Scientist: The target is the archaeal large ribosomal subunit protein uL18: MNSRERIPPKRRREGKTDYSQRLDLLKSGKPRLVVRKTNKHFRAQLVIPSEEGDNVITQAHTKNLEEYGWKASTSNTPAAYLVGYLAGKKIKSRDITEVIPDIGLDPITKGSSLFAVIEGVRDAGISAPVSEKIIPSKDRIRGEHIASYAESKEKEFNSYEIDPSKLPDHFEEIKNNINQDFGE

The starting minibinder is: GELEELEEMEEEVMEKVFELEPFFSDGESTAAEQKIYQAQNKMQDEIQKYKLALKEKDPEKRAKGAEEAYKKAIEYYKEALKYMEEYKEKLAQ

Predicted starting complex, target first:
Amino acid sequence: MNSRERIPPKRRREGKTDYSQRLDLLKSGKPRLVVRKTNKHFRAQLVIPSEEGDNVITQAHTKNLEEYGWKASTSNTPAAYLVGYLAGKKIKSRDITEVIPDIGLDPITKGSSLFAVIEGVRDAGISAPVSEKIIPSKDRIRGEHIASYAESKEKEFNSYEIDPSKLPDHFEEIKNNINQDFGE
Amino acid sequence: GELEELEEMEEEVMEKVFELEPFFSDGESTAAEQKIYQAQNKMQDEIQKYKLALKEKDPEKRAKGAEEAYKKAIEYYKEALKYMEEYKEKLAQ
């Protein structure tokens, strides 16, 4: 898949962007960004409503981060952000610039990793309204809190294939790999 | 317990859907693919309702709400598995 689907002077991109599908998305109003988590993973989905439920247009899953070389937990805040960043790049490649976040029925909790997913989508260039007060700090998103803890409690990081104290560097590496996949 | 079972089912479905996604249509999705996503999403919504029901302070309402959400979550789990199996059969053709 091309990284951007291209928004070029050419009116059509060899049929890669289905004009009918893009038009349907615009007619349905603003798509929803459905953010969900399990004990091991985060998932972000771009959906539009239909009579029989939501139609999923594209998505990203923290397991996708393995394709970019992610070697840390798939359930931590850095992973949440990165899956959002990847989802945002995919959404942008479909020429969609604005979404409505949907975390379902979970209570709104300040600093929740669910909002790290949304911040990742926003950093990829997508408008997704959310209060800045509930977004985790940049240091938590980069994994600085995890790296600091690792210097005193290494045995608790069995799921990490990297030195956890280097997590912020690893985070930036994977973010850059995502950028490269999308031609940035 | 029930919550742990639901969480394991949620994990299982999410991983299985991920394994199928490379075979999904690029661009326009098919009805078969959308049925899978819809069943998965409905199952997750019922699991969220189950978790919220556990916070109900009235023991009778808590038990009733949790039971209703649990049953629906299991139904959607079975639907998700069924639709994924049907999709695999179509791929084999």
């Amino acid at each position: 898949m091309n990284s951007r689907e291209r928004i070029p002077p050419k009116r059509r991109r060899e049929g890669k962007t289905d004009y009918s599908q893009r038009l349907d998305l615009l007619k349905s109003g603003k798509p929803r960004l459905v953010v969900r988590k399990t004990n091991k993973h985060f998932r972000a989905q771009l959906v539009i409503p239909s009579e029989e439920g939501d139609n999923v247009i594209t998505q990203a899953h923290t397991k996708n981060l393995e394709e970019y070389g992610w070697k840390a937990s798939t359930s931590n805040t850095p992973a949440a952000y990165l899956v959002g960043y990847l989802a945002g790049k995919k959404i942008k490649s479909r020429d969609i610039t604005e979404v409505i976040p949907d975390i379902g029925l979970d209570p709104i909790t300040k600093g929740s990793s669910l909002f790290a997913v949304i911040e990742g989508v926003r950093d990829a260039g997508i408008s997704a309204p959310v209060s800045e007060k509930i977004i985790p700090s940049k240091d938590r998103i980069r994994g600085e809190h995890i790296a600091s803890y690792a210097e005193s409690k290494e045995k608790e990081f069995n799921s990490y294939e990297i030195d956890p104290s280097k997590l912020p560097d690893h985070f930036e590496e994977i973010k850059n790999n995502i950028n490269q996949d999308f031609g940035e | 317990g029930e919550l742990e079972e639901l969480e394991e089912m949620e994990e299982e479905v999410m991983e299985k859907v991920f394994e199928l996604e490379p075979f999904f249509s690029d661009g326009e999705s098919t009805a078969a693919e959308q049925k899978i996503y819809q069943a998965q999403n409905k199952m997750q919504d019922e699991i969220q309702k189950y978790k919220l029901a556990l916070k109900e302070k009235d023991p009778e309402k808590r038990a009733k709400g949790a039971e209703e959400a649990y049953k629906k979550a299991i139904e959607y789990y079975k639907e998700a598995l069924k639709y994924m199996e049907e999709y695999k059969e179509k791929l084999a053709q």

All structures and binding effects here are computed, not measured.

The first mutant is E11→A/M14→Q. The binder's E11 hydrogen-bonds to the target's T38 and the backbone of N39 and K40, while M14 rests against the target's T38, R43 and H61. How does it compare with the starting design, our parent?

Colleague: It probably underperforms by far, and no reliable pose emerges. Alanine cannot make those side-chain hydrogen bonds, a plausible cause, though both positions change together.

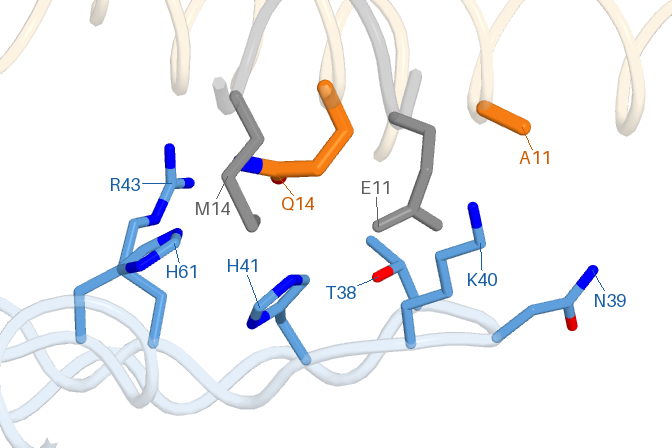
E11→A/M14→Q near the target's T38, K40 and R43, with old side chains gray, new ones orange and target residues blue. Each close-up shows one of several predicted models, with close polar atoms joined by dashes; the discussion ignores those that don't recur across predictions.

Scientist: M14→S/Q48→R changes that methionine and Q48 in helix 2, which lies against the target's G104 and L105 and hydrogen-bonds to the L105 backbone. A better or worse binder?

Colleague: Much worse, by prediction, with no dependable pose. Arginine may be repelled by the target's nearby R36.

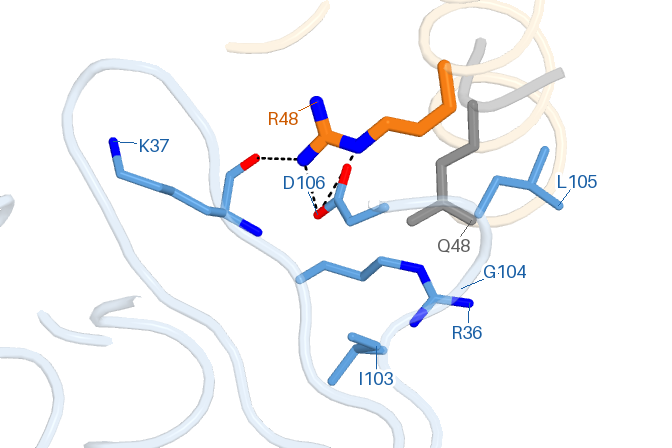
Q48→R near the target's R36, G104 and L105.

Scientist: E10→L/Q48→R pairs that arginine with replacing E10, which leans on the target's T38. What is the outcome?

Colleague: Severely impaired predicted binding, again without a trustworthy pose. The shared arginine is the natural suspect.

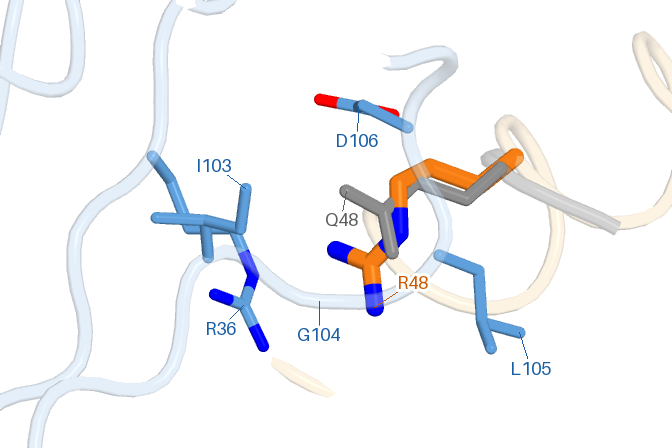
Q48→R beside the target's R36 and L105.

Scientist: Is V17→K/Q48→V likely to strengthen binding? V17 only grazes the target's Q59, and Q48 holds the L105 loop.

Colleague: No, it probably weakens it greatly, and the placement is uncertain. Valine cannot supply glutamine's hydrogen bond, although the lysine could also contribute.

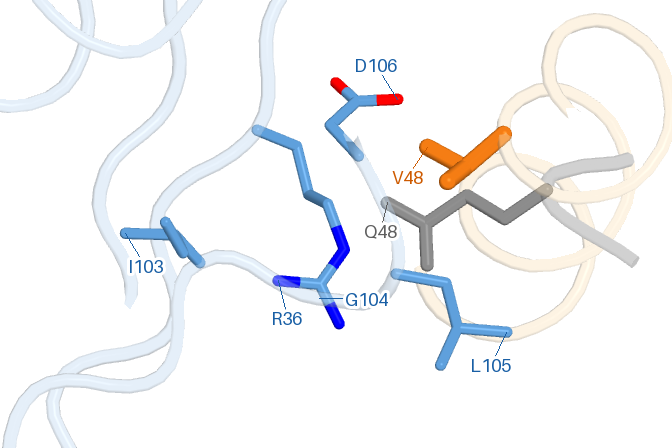
Q48→V near the target's G104 and L105.

Scientist: E10→P/Q34→S alters the contact with the target's T38, plus a glutamine that meets the target's N55 and hydrogen-bonds to the V56 backbone. How does affinity change?

Colleague: Predicted affinity falls, and no convincing pose appears. Proline may disrupt helix 1, and serine may be too short to reach the target's strand.

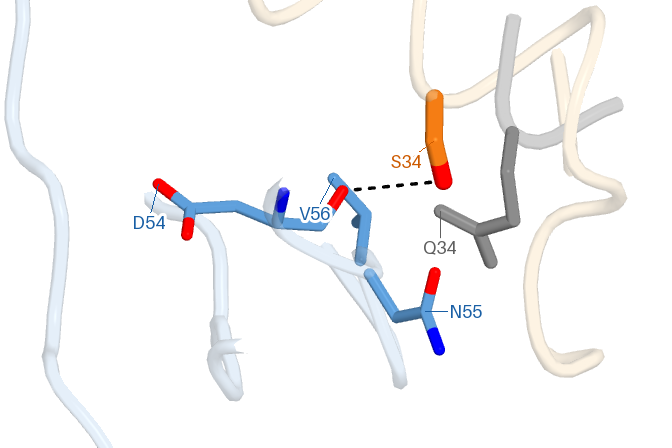
Q34→S beside the target's D54, N55 and V56.

Scientist: Does D26→E/K49→Y hurt or help? The binder's loop residue D26 has no stable contact, and K49 lies on the target's L105.

Colleague: It helps in the prediction and becomes the parent. Y49 keeps the L105 contact, E26 brushes the target's R94, and the binder's E28 no longer sits near the target's like-charged D18. An aromatic ring may suit leucine better than lysine does, but neither substitution is isolated.

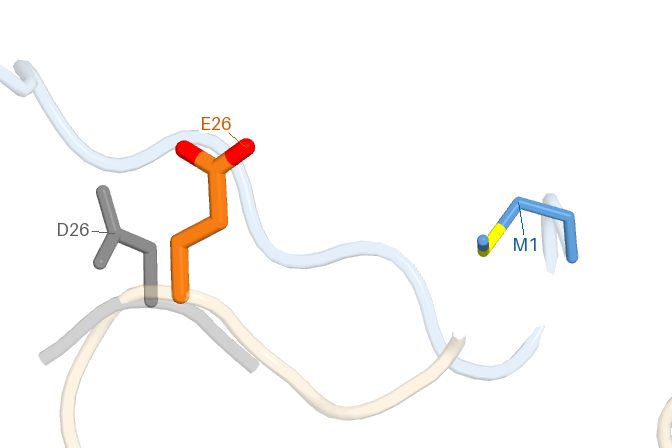
D26→E with the target's M1.

Scientist: How does E21→A/Y37→R compare with this parent? E21 hydrogen-bonds to the target's Q59, and Y37 covers the target's V56 and Q59.

Colleague: It probably does far worse, with no reliable pose. Both partners of Q59 change at once, and a charged side chain may be a poor cover for valine.

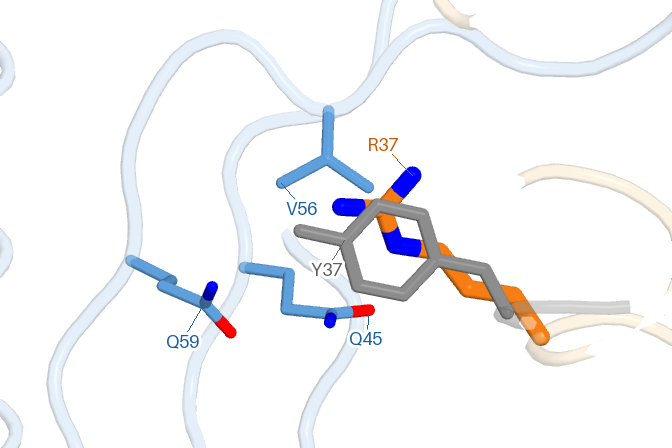
Y37→R near the target's Q45, V56 and Q59.

Scientist: In S29→Y/Q38→R, the loop serine hardly reaches the target's V56, while Q38 touches the target's G53 and hydrogen-bonds to the D54 backbone. Better or worse?

Colleague: A far better predicted binder, and the new parent. Y29 settles against V56. R38 forms a salt bridge with the target's E52, hydrogen-bonds to its backbone and to N55, and lies along E52, G53 and D54. A positive charge plausibly suits this acidic turn, as a ring suits valine, and both may contribute.

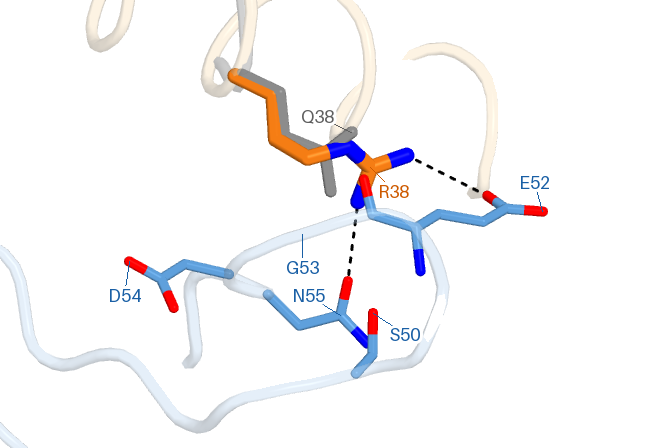
Q38→R beside the target's E52, G53, D54 and N55.

Scientist: What is the outcome of E11→N/Q48→K? E11 grips the target's T38–K40 loop, and Q48 now hydrogen-bonds to the target's D106 as well as the L105 backbone.

Colleague: Impaired predicted binding. N11 hydrogen-bonds to T38 and N39 but loses the backbone bonds. K48 gains a salt bridge with D106, yet gives up its own backbone bond and approaches the target's positive R36. Those costs seem to outweigh the gain.

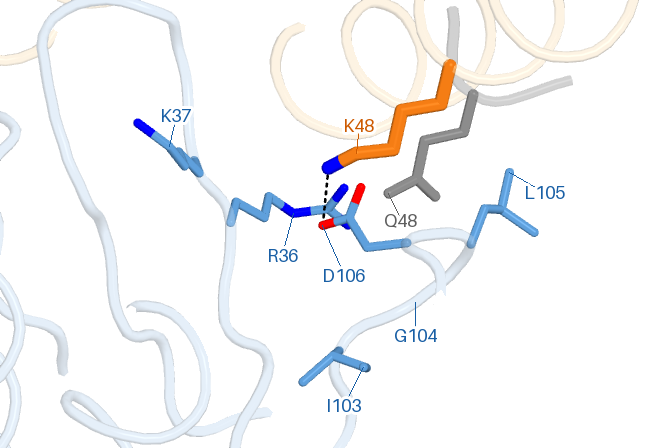
Q48→K near the target's R36, L105 and D106.

Scientist: Is E11→I/E15→G likely to strengthen binding? Besides E11's hydrogen bonds, it changes E15, which just skims the target's K40 and H41.

Colleague: No, it probably weakens it sharply. I11 merely rests on the target's T38, G15 has no lasting contact, and the binder's R38 and Q48 each lose a hydrogen bond. The loop seems to need a polar partner, though glycine may also loosen helix 1.

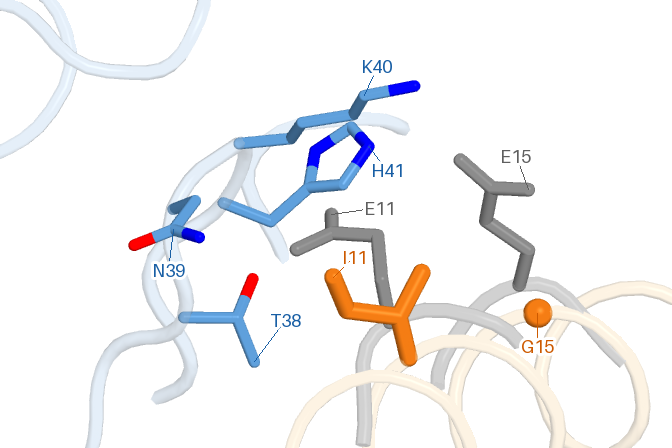
E11→I/E15→G beside the target's T38, N39, K40 and H41.

Scientist: How does affinity respond to E26→M/Q48→R? E26 brushes the target's R94, and Q48 bonds to the target's L105 and D106.

Colleague: Predicted affinity falls. M26 meets the target's R13. R48 loses both hydrogen bonds and presses against the target's R36, which loses its contacts with the binder's Q44 and D45. That supports the suspected repulsion.

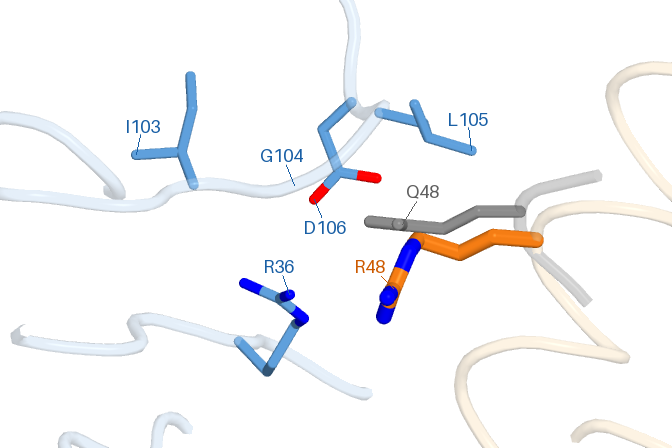
Q48→R near the target's R36, L105 and D106.

Scientist: Does M14→F/D45→L hurt or help? M14 touches the target's T38, R43 and H61, and D45 makes a salt bridge with the target's R36.

Colleague: It is predicted to help and is carried forward. F14 sits on T38 and R43, L45 joins the contacts on the target's L105, and the binder's E21 gains a hydrogen bond to H61. Added nonpolar contact may compensate for losing the salt bridges from the binder's D45 and R38, but the credit cannot be divided.

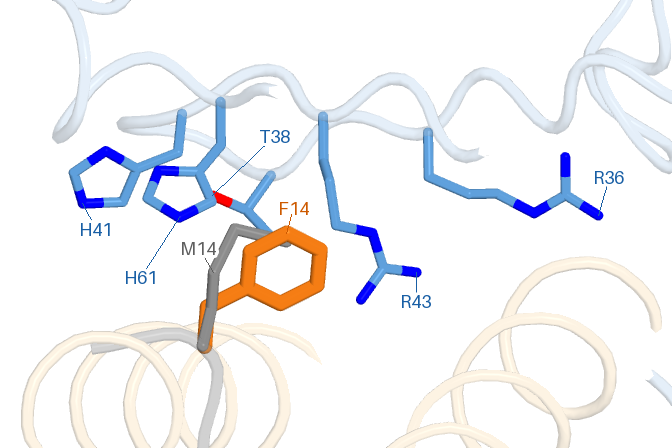
M14→F near the target's T38, R43 and H61.

Scientist: How does F18→E/Q34→E compare? F18 lies against the target's H41, H61 and K63, and Q34 bonds to the target's V56 backbone.

Colleague: It probably falls far short of the parent. The pose shifts, neither glutamate keeps a stable contact, and F14 leaves the target's T38 and R43. Glutamate offers neither a broad ring nor an amide hydrogen-bond donor, and either loss could matter.

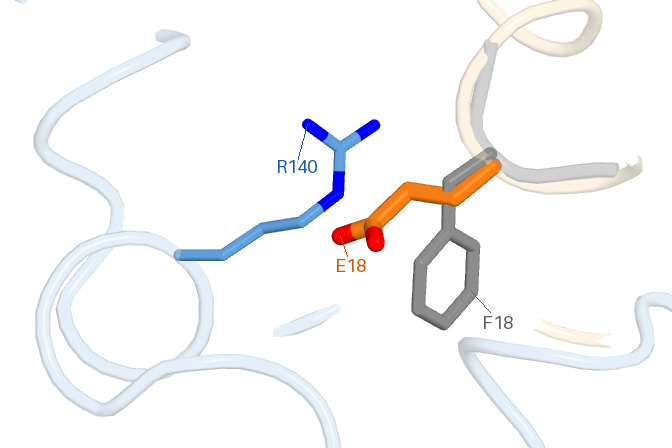
F18→E with the target's R140, the old binder laid onto the new pose.

Scientist: E7→G/Y49→L changes a glutamate now grazing the target's N39 and the tyrosine on the target's L105. Better or worse?

Colleague: Neither; predicted binding stays comparable, and the parent remains. G7 makes no stable contact, while L49 still meets L105. Apparently E7 adds little, and position 49 needs no ring.

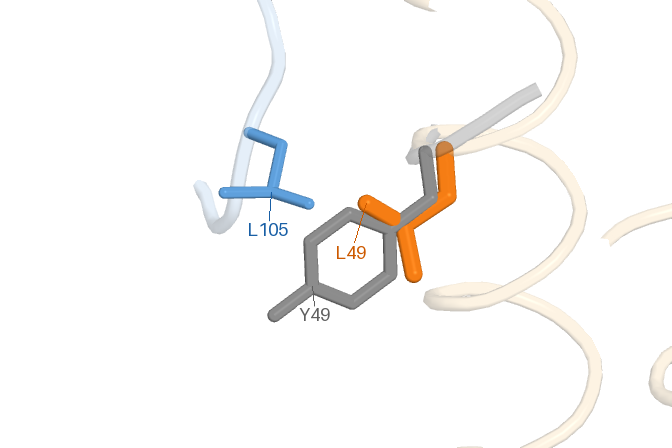
Y49→L beside the target's L105.

Scientist: What is the outcome of F14→S/E21→Q? F14 rests on the target's T38 and R43, and E21 hydrogen-bonds to the target's Q59 and H61.

Colleague: Essentially unchanged predicted binding, so the parent stays. S14 hydrogen-bonds to H61, while Q21 scarcely reaches Q59. The new bond may offset some losses, but the contacts don't fully explain this tolerance.

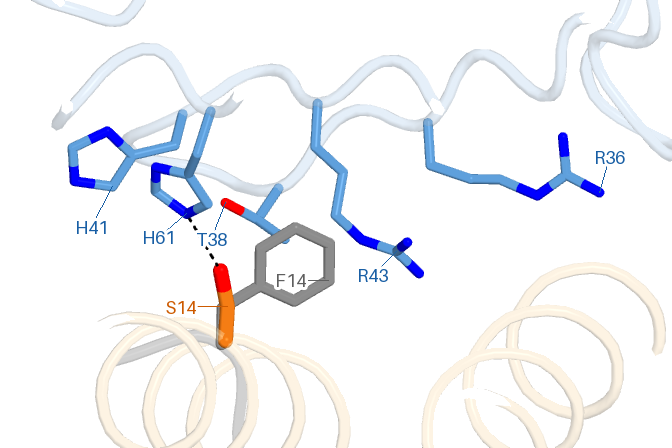
F14→S near the target's T38, R43 and H61.

Scientist: Is F14→R/Y49→M likely to strengthen binding? The old rings contact the target's T38 and R43, and its L105, respectively.

Colleague: No, it probably weakens it drastically, leaving no credible pose. Since leucine is tolerated at 49, I suspect the arginine, placed beside the target's positive R43.

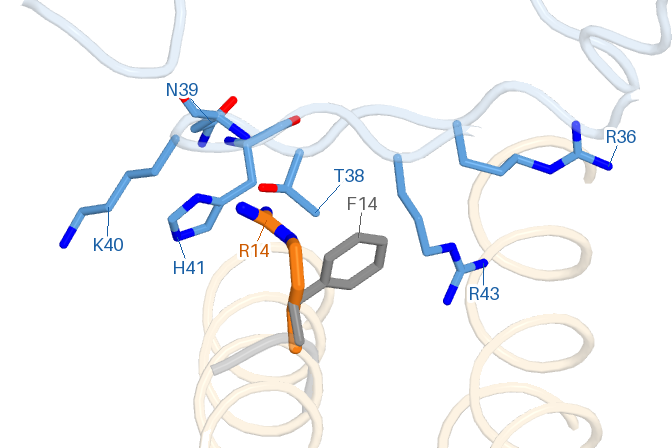
F14→R near the target's R36, K40 and R43, the mutant laid onto the earlier design's pose.

Scientist: How does affinity change with F14→Q/E28→P? F14 lies on the target's T38 and R43, and the loop's E28 hydrogen-bonds to the target's Q21.

Colleague: Predicted affinity holds about steady, and the parent stays. Q14 hydrogen-bonds to R43, and P28 only brushes Q21. Position 14 seems to accept varied neutral residues, which points to E11→A in the first mutant, albeit on a different parent.

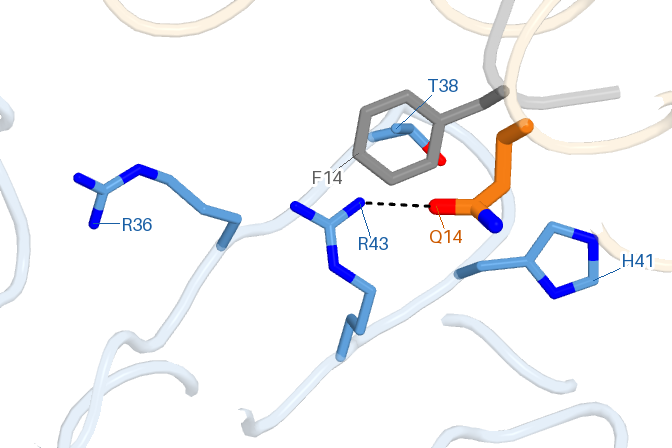
F14→Q near the target's T38 and R43.

Scientist: Which design is best overall?

Colleague: The one combining D26→E/K49→Y, S29→Y/Q38→R and M14→F/D45→L. It has a confidently modelled interface and is predicted to bind far better than the start: GELEELEEMEEEVFEKVFELEPFFSEGEYTAAEQKIYRAQNKMQLEIQYYKLALKEKDPEKRAKGAEEAYKKAIEYYKEALKYMEEYKEKLAQ

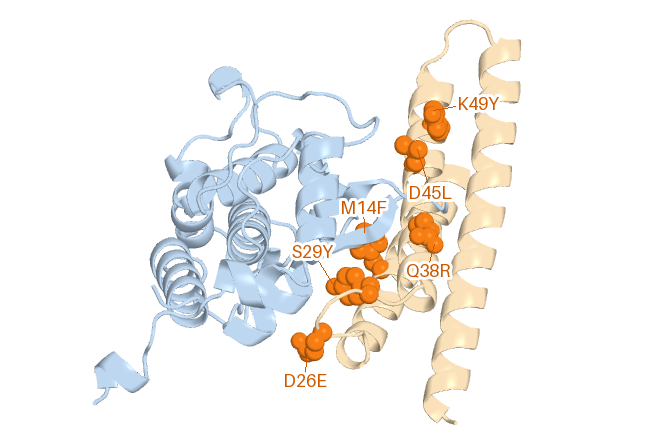
The final complex, with the target pale blue, the binder pale orange and side chains that differ from the start as orange spheres.

Scientist: What does this target want from a binder?

Colleague: The predictions favor hydrogen bonds to its exposed backbone: from the binder's E11 to the T38–K40 loop, Q34 to V56, and Q48 to the I103–D106 loop. They favor arginine at binder position 38 against the acidic E52–D54 turn, rings at 29 and 37 over V56, a ring at 18 against H41, H61 and K63, and nonpolar side chains at 45 and 49 on L105. The binder's Q40, N41 and Q44 retain hydrogen bonds to the target's R43, though no mutant tests them.

Because substitutions come in pairs, these preferences are inferences. The predictions argue against positive charge at binder positions 14 and 48, near the target's R43 and R36, against nonpolar replacements at 11 and 48, and against proline within helix 1.